# Mutating a nanobody against a DUF1508 protein

The target is a DUF1508 domain-containing protein from a Gammaproteobacteria bacterium.

Target sequence: MNQKRAVEHYKDHELIFTAIPDKDGWRYTISIVTHKGDNSAVHSEQSDKAFGSDTLALQAAASHARQLVDENTSQ

Starting nanobody, numbered sequentially along the chain: QVQLQESGGGLVQAGGSLRLSCAGSGRTSDIMYMAWFRQAPGKEREFVSSIVVDVGSKVYRDSVKGRFTIARDNAANAVYLQMNSLKPEDTAVYYCAALLEGESYLYWGQGTQVTVSS

The two are predicted to dock like this:
């Protein structure tokens, strides 16, 4: 199975999601690239659990990434 | 590790065009994002354009939309920035950057000078 990637632009951040097939289902990685300020800052995470499909993994990744951005910007 | 090498910078009159190139070497199969940034003297480095590998999604800074085009050559692990209708305010050192899957650090090239005279 091939990995699947998706992208979203959100509040001056580029959100990059990758669903990676694994023997337990689908896991995700996210990378959040911030384009504001002196340099781009990068934050990357991997999911703790596997998901039943690439679609579910990507949906979870997007929700988590948006939450991280909102938490940083609401302070 | 990935190494990035920019080329194509130079001096051009306002209204002119330049094409920047950035070639990657090393562990290039893990590159998932490539971008161009620029820095003018006394200013912060700023984002110009990016492209995401496989998806091909492109982002542009508002001030360059319609004038600059980013493209990627998968076979050469290279990214290009076609810069048209150049303005003096585009004068800067242009840097190529890459992000590898799962890493939280951008790899940077050495930069190439672009100078736009009026």
């Amino acid at each position: 199975m091939n990995q699947k990637r998706a992208v979203e632009h959100y509040k001056d951040h580029e959100l990059i999601f990758t669903a990676i097939p694994d023997k337990d289902g689908w896991r995700y990685t996210i990378s959040i690239v911030t384009h504001k300020g002196d340099n781009s800052a990068v934050h990357s995470e991997q999911s703790d659990k596997a998901f039943g499909s690439d679609t579910l993994a990507l949906q979870a990744a997007a929700s988590h990434a948006r939450q991280l951005v909102d938490e940083n910007t609401s302070q | 590790q990935v190494q990035l090498q920019e080329s194509g910078g130079g001096l051009v009159q306002a209204g002119g065009s330049l094409r920047l190139s950035c070639a990657g070497s090393g562990r290039t199969s893990d590159i998932m994002y490539m971008a161009w940034f620029r820095q003018a003297p006394g200013k912060e480095r700023e984002f110009v354009s990016s492209i995401v590998v496989d998806v091909g999604s492109k982002v542009y800074r508002d001030s360059v939309k319609g004038r600059f085009t980013i493209a990627r050559d998968n076979a050469a692990n290279a990214v290009y920035l076609q810069m048209n209708s150049l303005k003096p305010e585009d004068t800067a050192v242009y840097y190529c950057a890459a992000l590898l899957e799962g890493e939280s650090y951008l790899y940077w090239g050495q930069g190439t000078q672009v100078t736009v005279s009026s």

Every structure and binding outcome here is a computed prediction, not a measurement.

## Valine 55 to methionine

The binder's Val55, in CDR2, rests against target Arg5 and Val7. Does changing it to methionine reduce affinity?

Prediction: No, affinity stays about the same, and the starting design remains the parent, the design to beat. Met55 touches target Lys4 and Arg5 as the pose shifts, and contacts gained and lost elsewhere may cancel out.

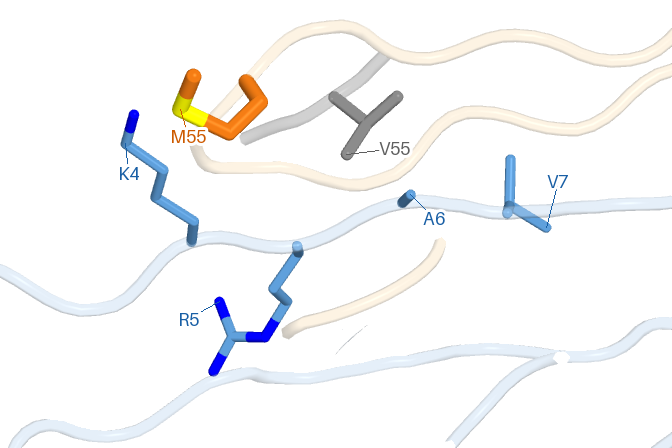
Valine 55 to methionine near target Lys4, Arg5 and Val7, with the old side chain gray, the new one orange and target residues blue. Only one of the repeated predictions is pictured each time, with dashes for its possible hydrogen bonds; the text follows the consensus of the predictions, so the two can differ.

## Methionine 32 to phenylalanine and leucine 99 to phenylalanine

Met32 in CDR1 touches target Ile16, while Leu99 in CDR3 touches target Val42. Can you tell me if phenylalanine at both positions compromises binding?

Prediction: Yes, severely. No reliable pose emerges. The rings may be too bulky for this stretch of strands, though either could be responsible.

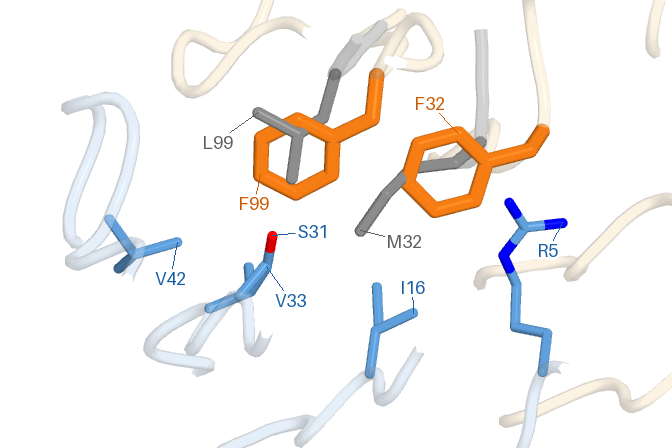
Methionine 32 and leucine 99 to phenylalanine, near target Ile16 and Val42.

## Tyrosine 33 to aspartate

Tyr33 in CDR1 lies against target Glu14, Ile16 and Val33 and hydrogen-bonds to target His35. Would aspartate here be worth keeping?

Prediction: No, binding declines sharply, and the binder's placement becomes uncertain. Aspartate probably cannot cover the hydrophobic patch, and its charge may repel target Glu14.

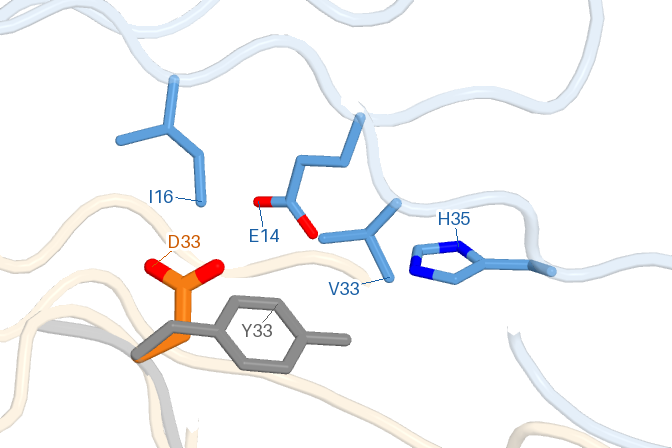
Tyrosine 33 to aspartate, laid onto the parent's pose, with target Glu14, Ile16, Val33 and His35.

## Methionine 32 to valine and leucine 99 to valine

Return to the binder's Met32 and Leu99, which touch target Ile16 and Val42 respectively. If I may ask, does valine at both positions loosen the hold?

Prediction: No, the hold becomes firmer, and this mutant becomes the parent. Val32 meets target Arg5, while Val99 keeps target Val42. Nearby, binder Glu101 and Ser104 gain contact with target Thr29 and His43 respectively, though hydrogen bonds to target Thr18 and Ser44 disappear. Compact, branched side chains may seat the loops better, but neither mutation can be credited alone.

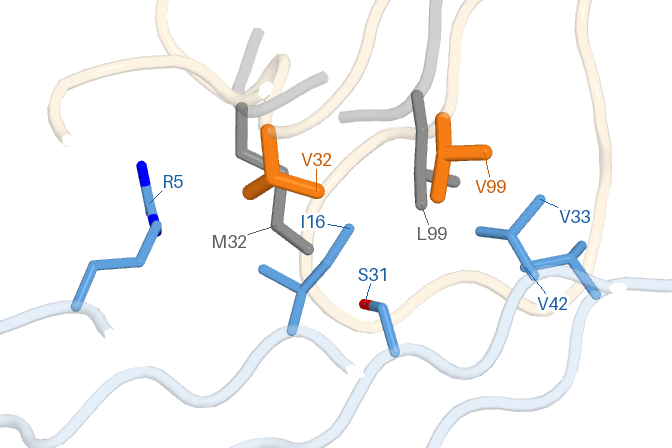
Methionine 32 and leucine 99 to valine, near target Arg5, Ile16 and Val42.

## Tyrosine 33 to lysine and aspartate 54 to asparagine

The parent's Tyr33 contacts target Ile16, Val33 and His35, and Asp54 in CDR2 forms a salt bridge with target Arg5. Do lysine at 33 and asparagine at 54 reduce affinity?

Prediction: Yes, greatly, leaving no trustworthy pose. Removing the aromatic ring and neutralizing the arginine's partner could each contribute.

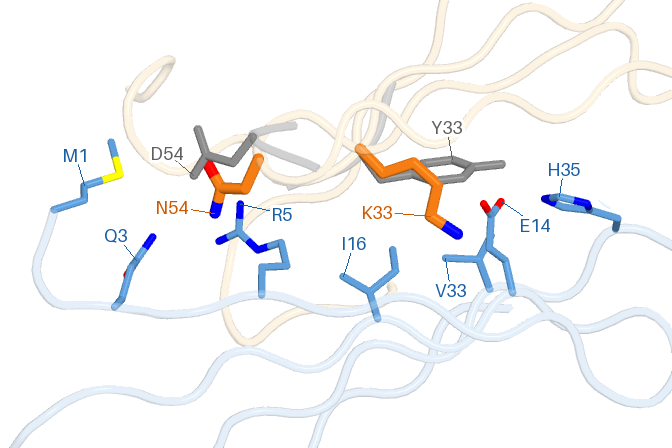
Tyrosine 33 to lysine and aspartate 54 to asparagine, laid onto the parent's pose, with target Arg5, Ile16 and His35.

## Valine 32 to alanine

The binder's Val32 leans on target Arg5. Can you tell me if trimming it to alanine compromises binding?

Prediction: Yes, badly. Ala32 hardly reaches that arginine, and binder Ser57 loses target Val7, although binder Glu101 regains its hydrogen bond to target Thr18. A lone methyl group is probably too small to fill the space.

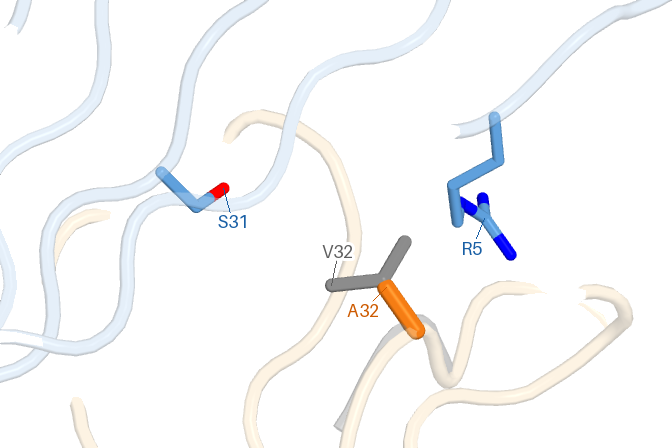
Valine 32 to alanine, near target Arg5 and Ser31.

## Valine 55 to proline and valine 59 to isoleucine

In CDR2, Val55 contacts target Arg5 and Val7, while Val59 only grazes target Glu14 and His35. Would proline at 55 and isoleucine at 59 be worth adopting?

Prediction: No, binding falls steeply. Ile59 reaches target His9 and Glu14, but Pro55 merely brushes target Val7, and binder Asp54 loses its salt bridge. Proline's constrained backbone may distort the loop, though its effect is not isolated.

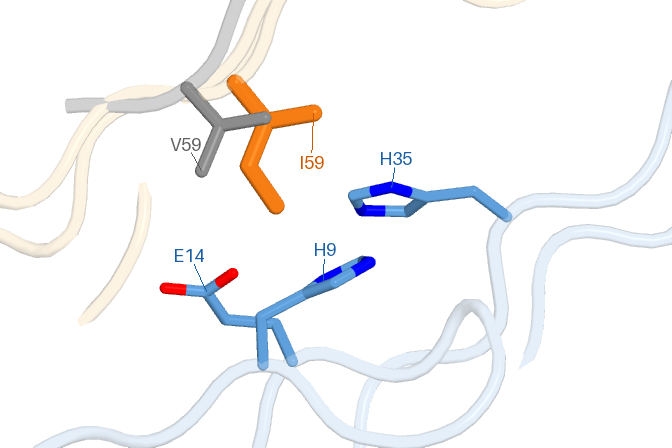
Valine 59 to isoleucine, near target His9, Glu14 and His35.

## Valine 99 to proline

Val99 in CDR3 sits against target Val42. May I ask whether proline here weakens the hold?

Prediction: Yes, the hold is much reduced, and the binder has no dependable placement. Proline removes a backbone hydrogen-bond donor and may misshape the base of CDR3.

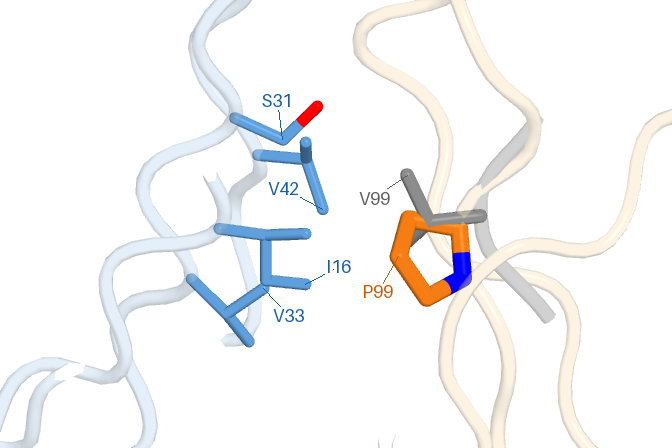
Valine 99 to proline, near target Ile16, Val33 and Val42.

## Valine 55 to glutamate and glutamate 103 to tyrosine

Binder Val55 touches target Arg5 and Val7, while Glu103 in CDR3 skims target Val42 and Ser44. Do glutamate at 55 and tyrosine at 103 reduce affinity?

Prediction: Yes, by a wide margin. Glu55 keeps target Arg5 but trades Val7 for Ala6, Tyr103 stays peripheral, and binder Ser104 loses target His43. Giving up hydrophobic contact with Val7 is unlikely to be the whole reason, since methionine does so without penalty.

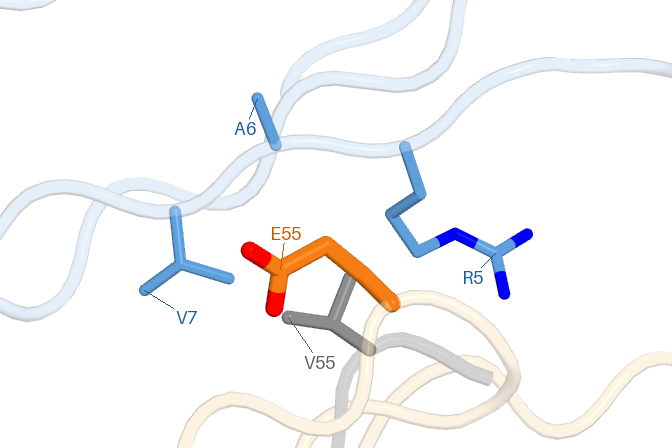
Valine 55 to glutamate, near target Arg5, Ala6 and Val7.

## Aspartate 54 to alanine

The binder's Asp54 pairs its negative charge with target Arg5. If alanine took its place, would it be worth keeping?

Prediction: No, binding declines. Ala54 makes little contact with the arginine, and binder Glu101 slips off target Thr29. The missing salt bridge is the likely cost.

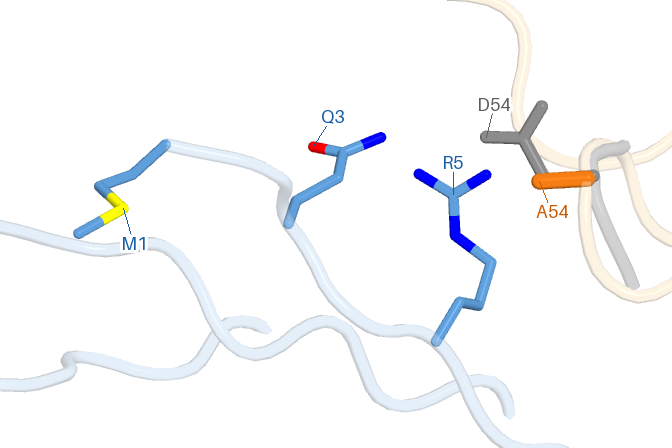
Aspartate 54 to alanine, near target Gln3 and Arg5.

## Leucine 106 to isoleucine

In this parent, Leu106 of CDR3 touches target Ser40. Forgive the question, but does a change as small as isoleucine loosen the hold?

Prediction: No, the hold tightens, and this mutant is the new parent. Ile106 spans target Ser40, Ala41 and Val42. The backbone of framework Arg45 gains a hydrogen bond to target Asp38, while binder Ser104 loses target His43. Branching closer to the backbone seems to fit this strand better.

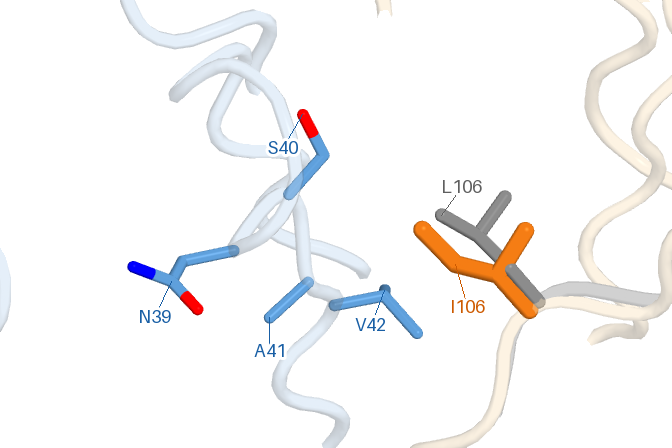
Leucine 106 to isoleucine, near target Ser40, Ala41 and Val42.

## Aspartate 54 to tyrosine

Binder Asp54 now hydrogen-bonds to target Gln3 as well as bridging to Arg5. Does tyrosine here reduce affinity?

Prediction: Yes, drastically. Tyr54 only grazes those two residues. A large neutral ring apparently cannot replace a short, charged side chain.

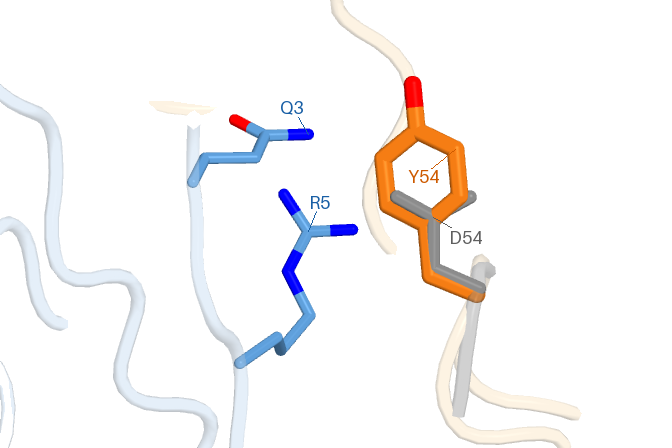
Aspartate 54 to tyrosine, near target Gln3 and Arg5.

## Glutamate 101 to leucine

Glu101 in CDR3 also forms a salt bridge with target Arg5, and it lies against target Thr18 and Thr29. Can you tell me if leucine compromises binding?

Prediction: It doesn't; it strengthens it, and this mutant takes over as parent. Leu101 gives up the salt bridge but keeps both threonines. Their methyl groups may suit a nonpolar neighbor, and burying a charge there may cost more than the bridge returns.

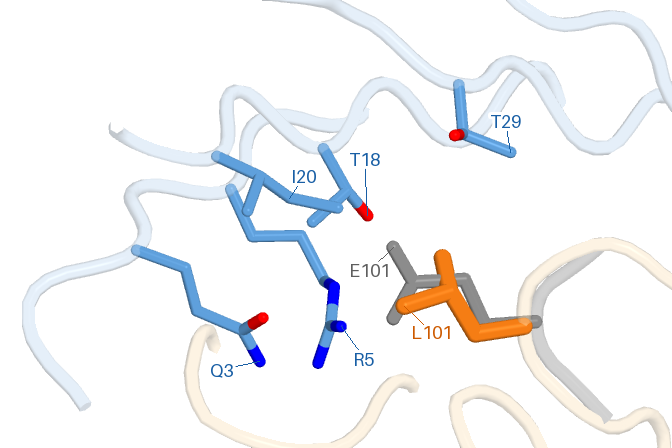
Glutamate 101 to leucine, near target Arg5, Thr18 and Thr29.

## Valine 53 to leucine

Val53 in CDR2 hydrogen-bonds through its backbone to target Arg5. Would leucine here be worth keeping?

Prediction: Not especially; binding barely changes, so the parent stays. Leu53 keeps the bond, presumably because it needs no particular side chain. Binder Asp54 gains a hydrogen bond to target Gln3 without evident benefit.

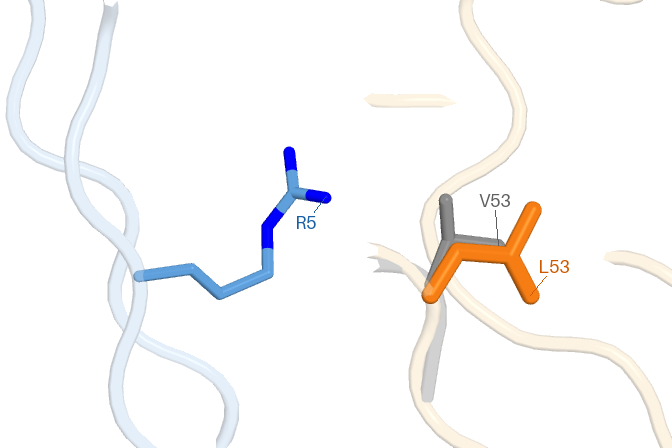
Valine 53 to leucine, near target Arg5.

## Serine 57 to alanine

Ser57 in CDR2 rests on target Val7. Might I ask whether alanine weakens the hold?

Prediction: No, the hold is essentially unaffected, and the parent stands. Ala57 only brushes that valine, while binder Tyr33 gains contact with target Glu14. The serine's hydroxyl appears dispensable.

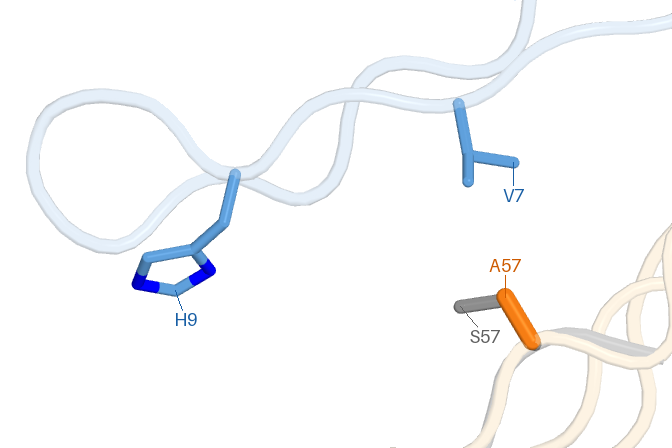
Serine 57 to alanine, near target Val7 and His9.

## Valine 53 to isoleucine and aspartate 54 to glutamate

Both binder residues engage target Arg5, Val53 by its backbone and Asp54 by its charge. Do isoleucine at 53 and glutamate at 54 reduce affinity?

Prediction: Yes, they reduce it. Both interactions survive, and Glu54 adds a hydrogen bond to target Gln3, but framework Glu44 loses its bond to the backbone of target Asp38. The longer acid may nudge the binder out of position, though isoleucine could also contribute.

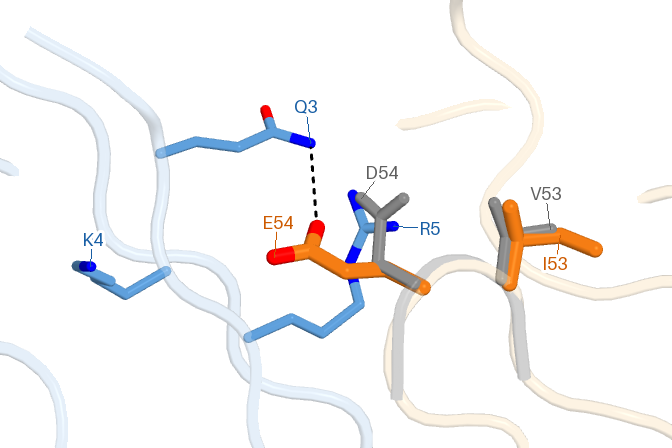
Valine 53 to isoleucine and aspartate 54 to glutamate, near target Gln3 and Arg5.

## Glutamate 103 to glutamine

The binder's Glu103 makes only glancing contact with target Val42 and Ser44. Can you tell me if glutamine compromises binding?

Prediction: No, binding is intact but no better, so the parent is retained. Gln103 is equally peripheral, which suggests the charge matters little here.

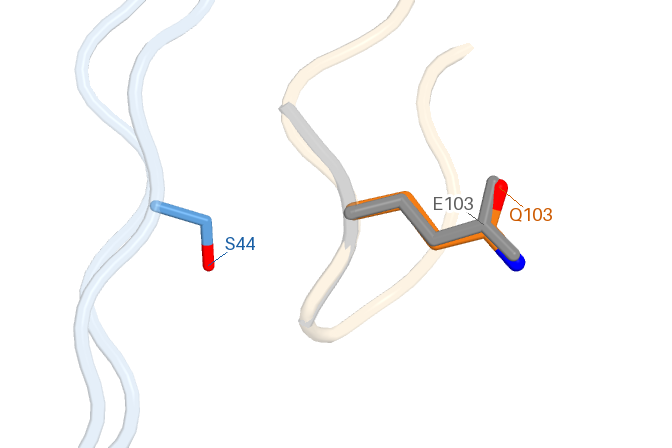
Glutamate 103 to glutamine, near target Ser44.

## Serine 104 to leucine

Ser104 in CDR3 hydrogen-bonds to the backbone of target Ser44. Would leucine be worth adopting?

Prediction: No, binding drops sharply. Leu104 lies against target His43 and Ser44 but has no hydroxyl for that bond. Binder Glu44 and Ser50 also lose their hydrogen bonds to target Asp38 and Glu14, suggesting that the disturbance spreads across the interface.

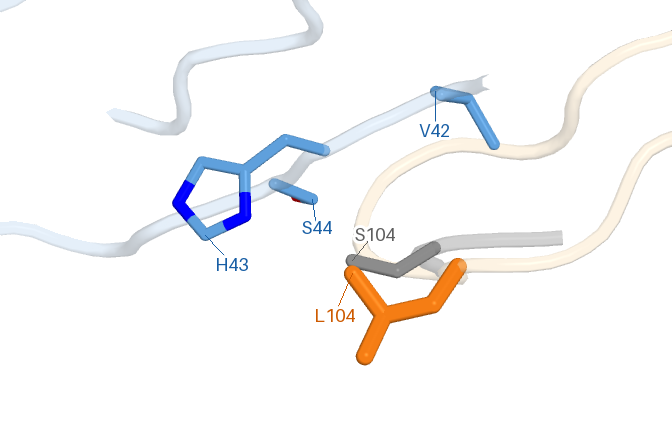
Serine 104 to leucine, near target Val42, His43 and Ser44.

## Valine 53 to glutamine

Binder Val53 meets target Arg5 through a backbone hydrogen bond. If you don't mind my asking, does polar glutamine loosen the hold?

Prediction: No, the hold is about the same, and the parent is unchanged. Gln53 keeps the bond, again suggesting that the backbone does the work.

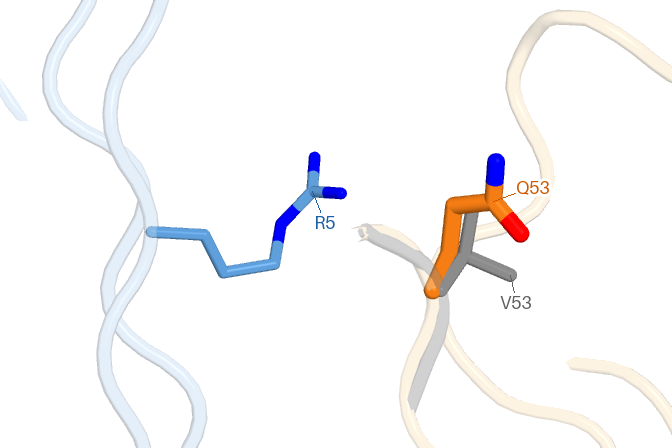
Valine 53 to glutamine, near target Arg5.

## What this target wants from a binder

The best design carries methionine 32 to valine, leucine 99 to valine, glutamate 101 to leucine and leucine 106 to isoleucine. It is predicted to bind far better than the starting nanobody, with a confidently modelled interface.

Final sequence: QVQLQESGGGLVQAGGSLRLSCAGSGRTSDIVYMAWFRQAPGKEREFVSSIVVDVGSKVYRDSVKGRFTIARDNAANAVYLQMNSLKPEDTAVYYCAAVLLGESYIYWGQGTQVTVSS

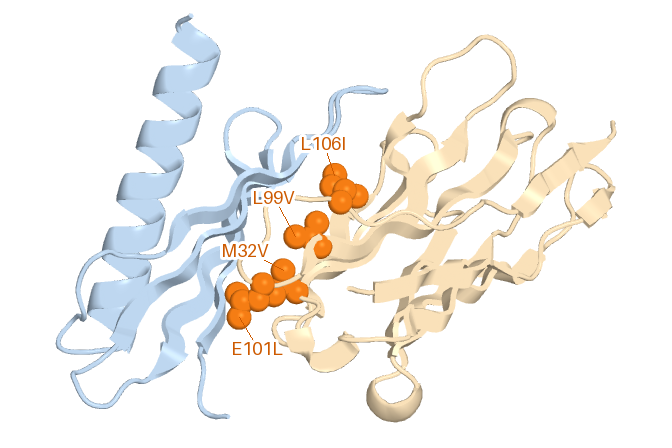
The whole final complex, with the target pale blue, the binder pale orange and side chains that differ from the start as orange spheres.

The predictions favor medium-sized, branched hydrophobic side chains against the target's strands: Val32 on target Arg5, Val99 on target Val42, Leu101 on target Thr18 and Thr29, and Ile106 on target Ala41 and Val42. They also favor keeping the binder's Tyr33, whose ring covers target Ile16 and Val33 while its hydroxyl reaches His35.

Among polar contacts, they favor the short acid Asp54 opposite target Arg5 and the small hydroxyl of Ser104 at the backbone of target Ser44. The best design also has hydrogen bonds from Ser50 to target Glu14 and from framework Glu44 and Arg45 to target Asp38, though no mutation tests these directly.

The binder tolerates leucine or glutamine at 53, methionine at 55, alanine at 57 and glutamine at 103, without predicted gain. The predictions argue against alanine at 32, a charge at 33, replacing Asp54, proline at 99 and leucine at 104. Phenylalanine at 32 and 99, and proline or glutamate at 55, also look unfavorable, but that evidence comes only from double mutants.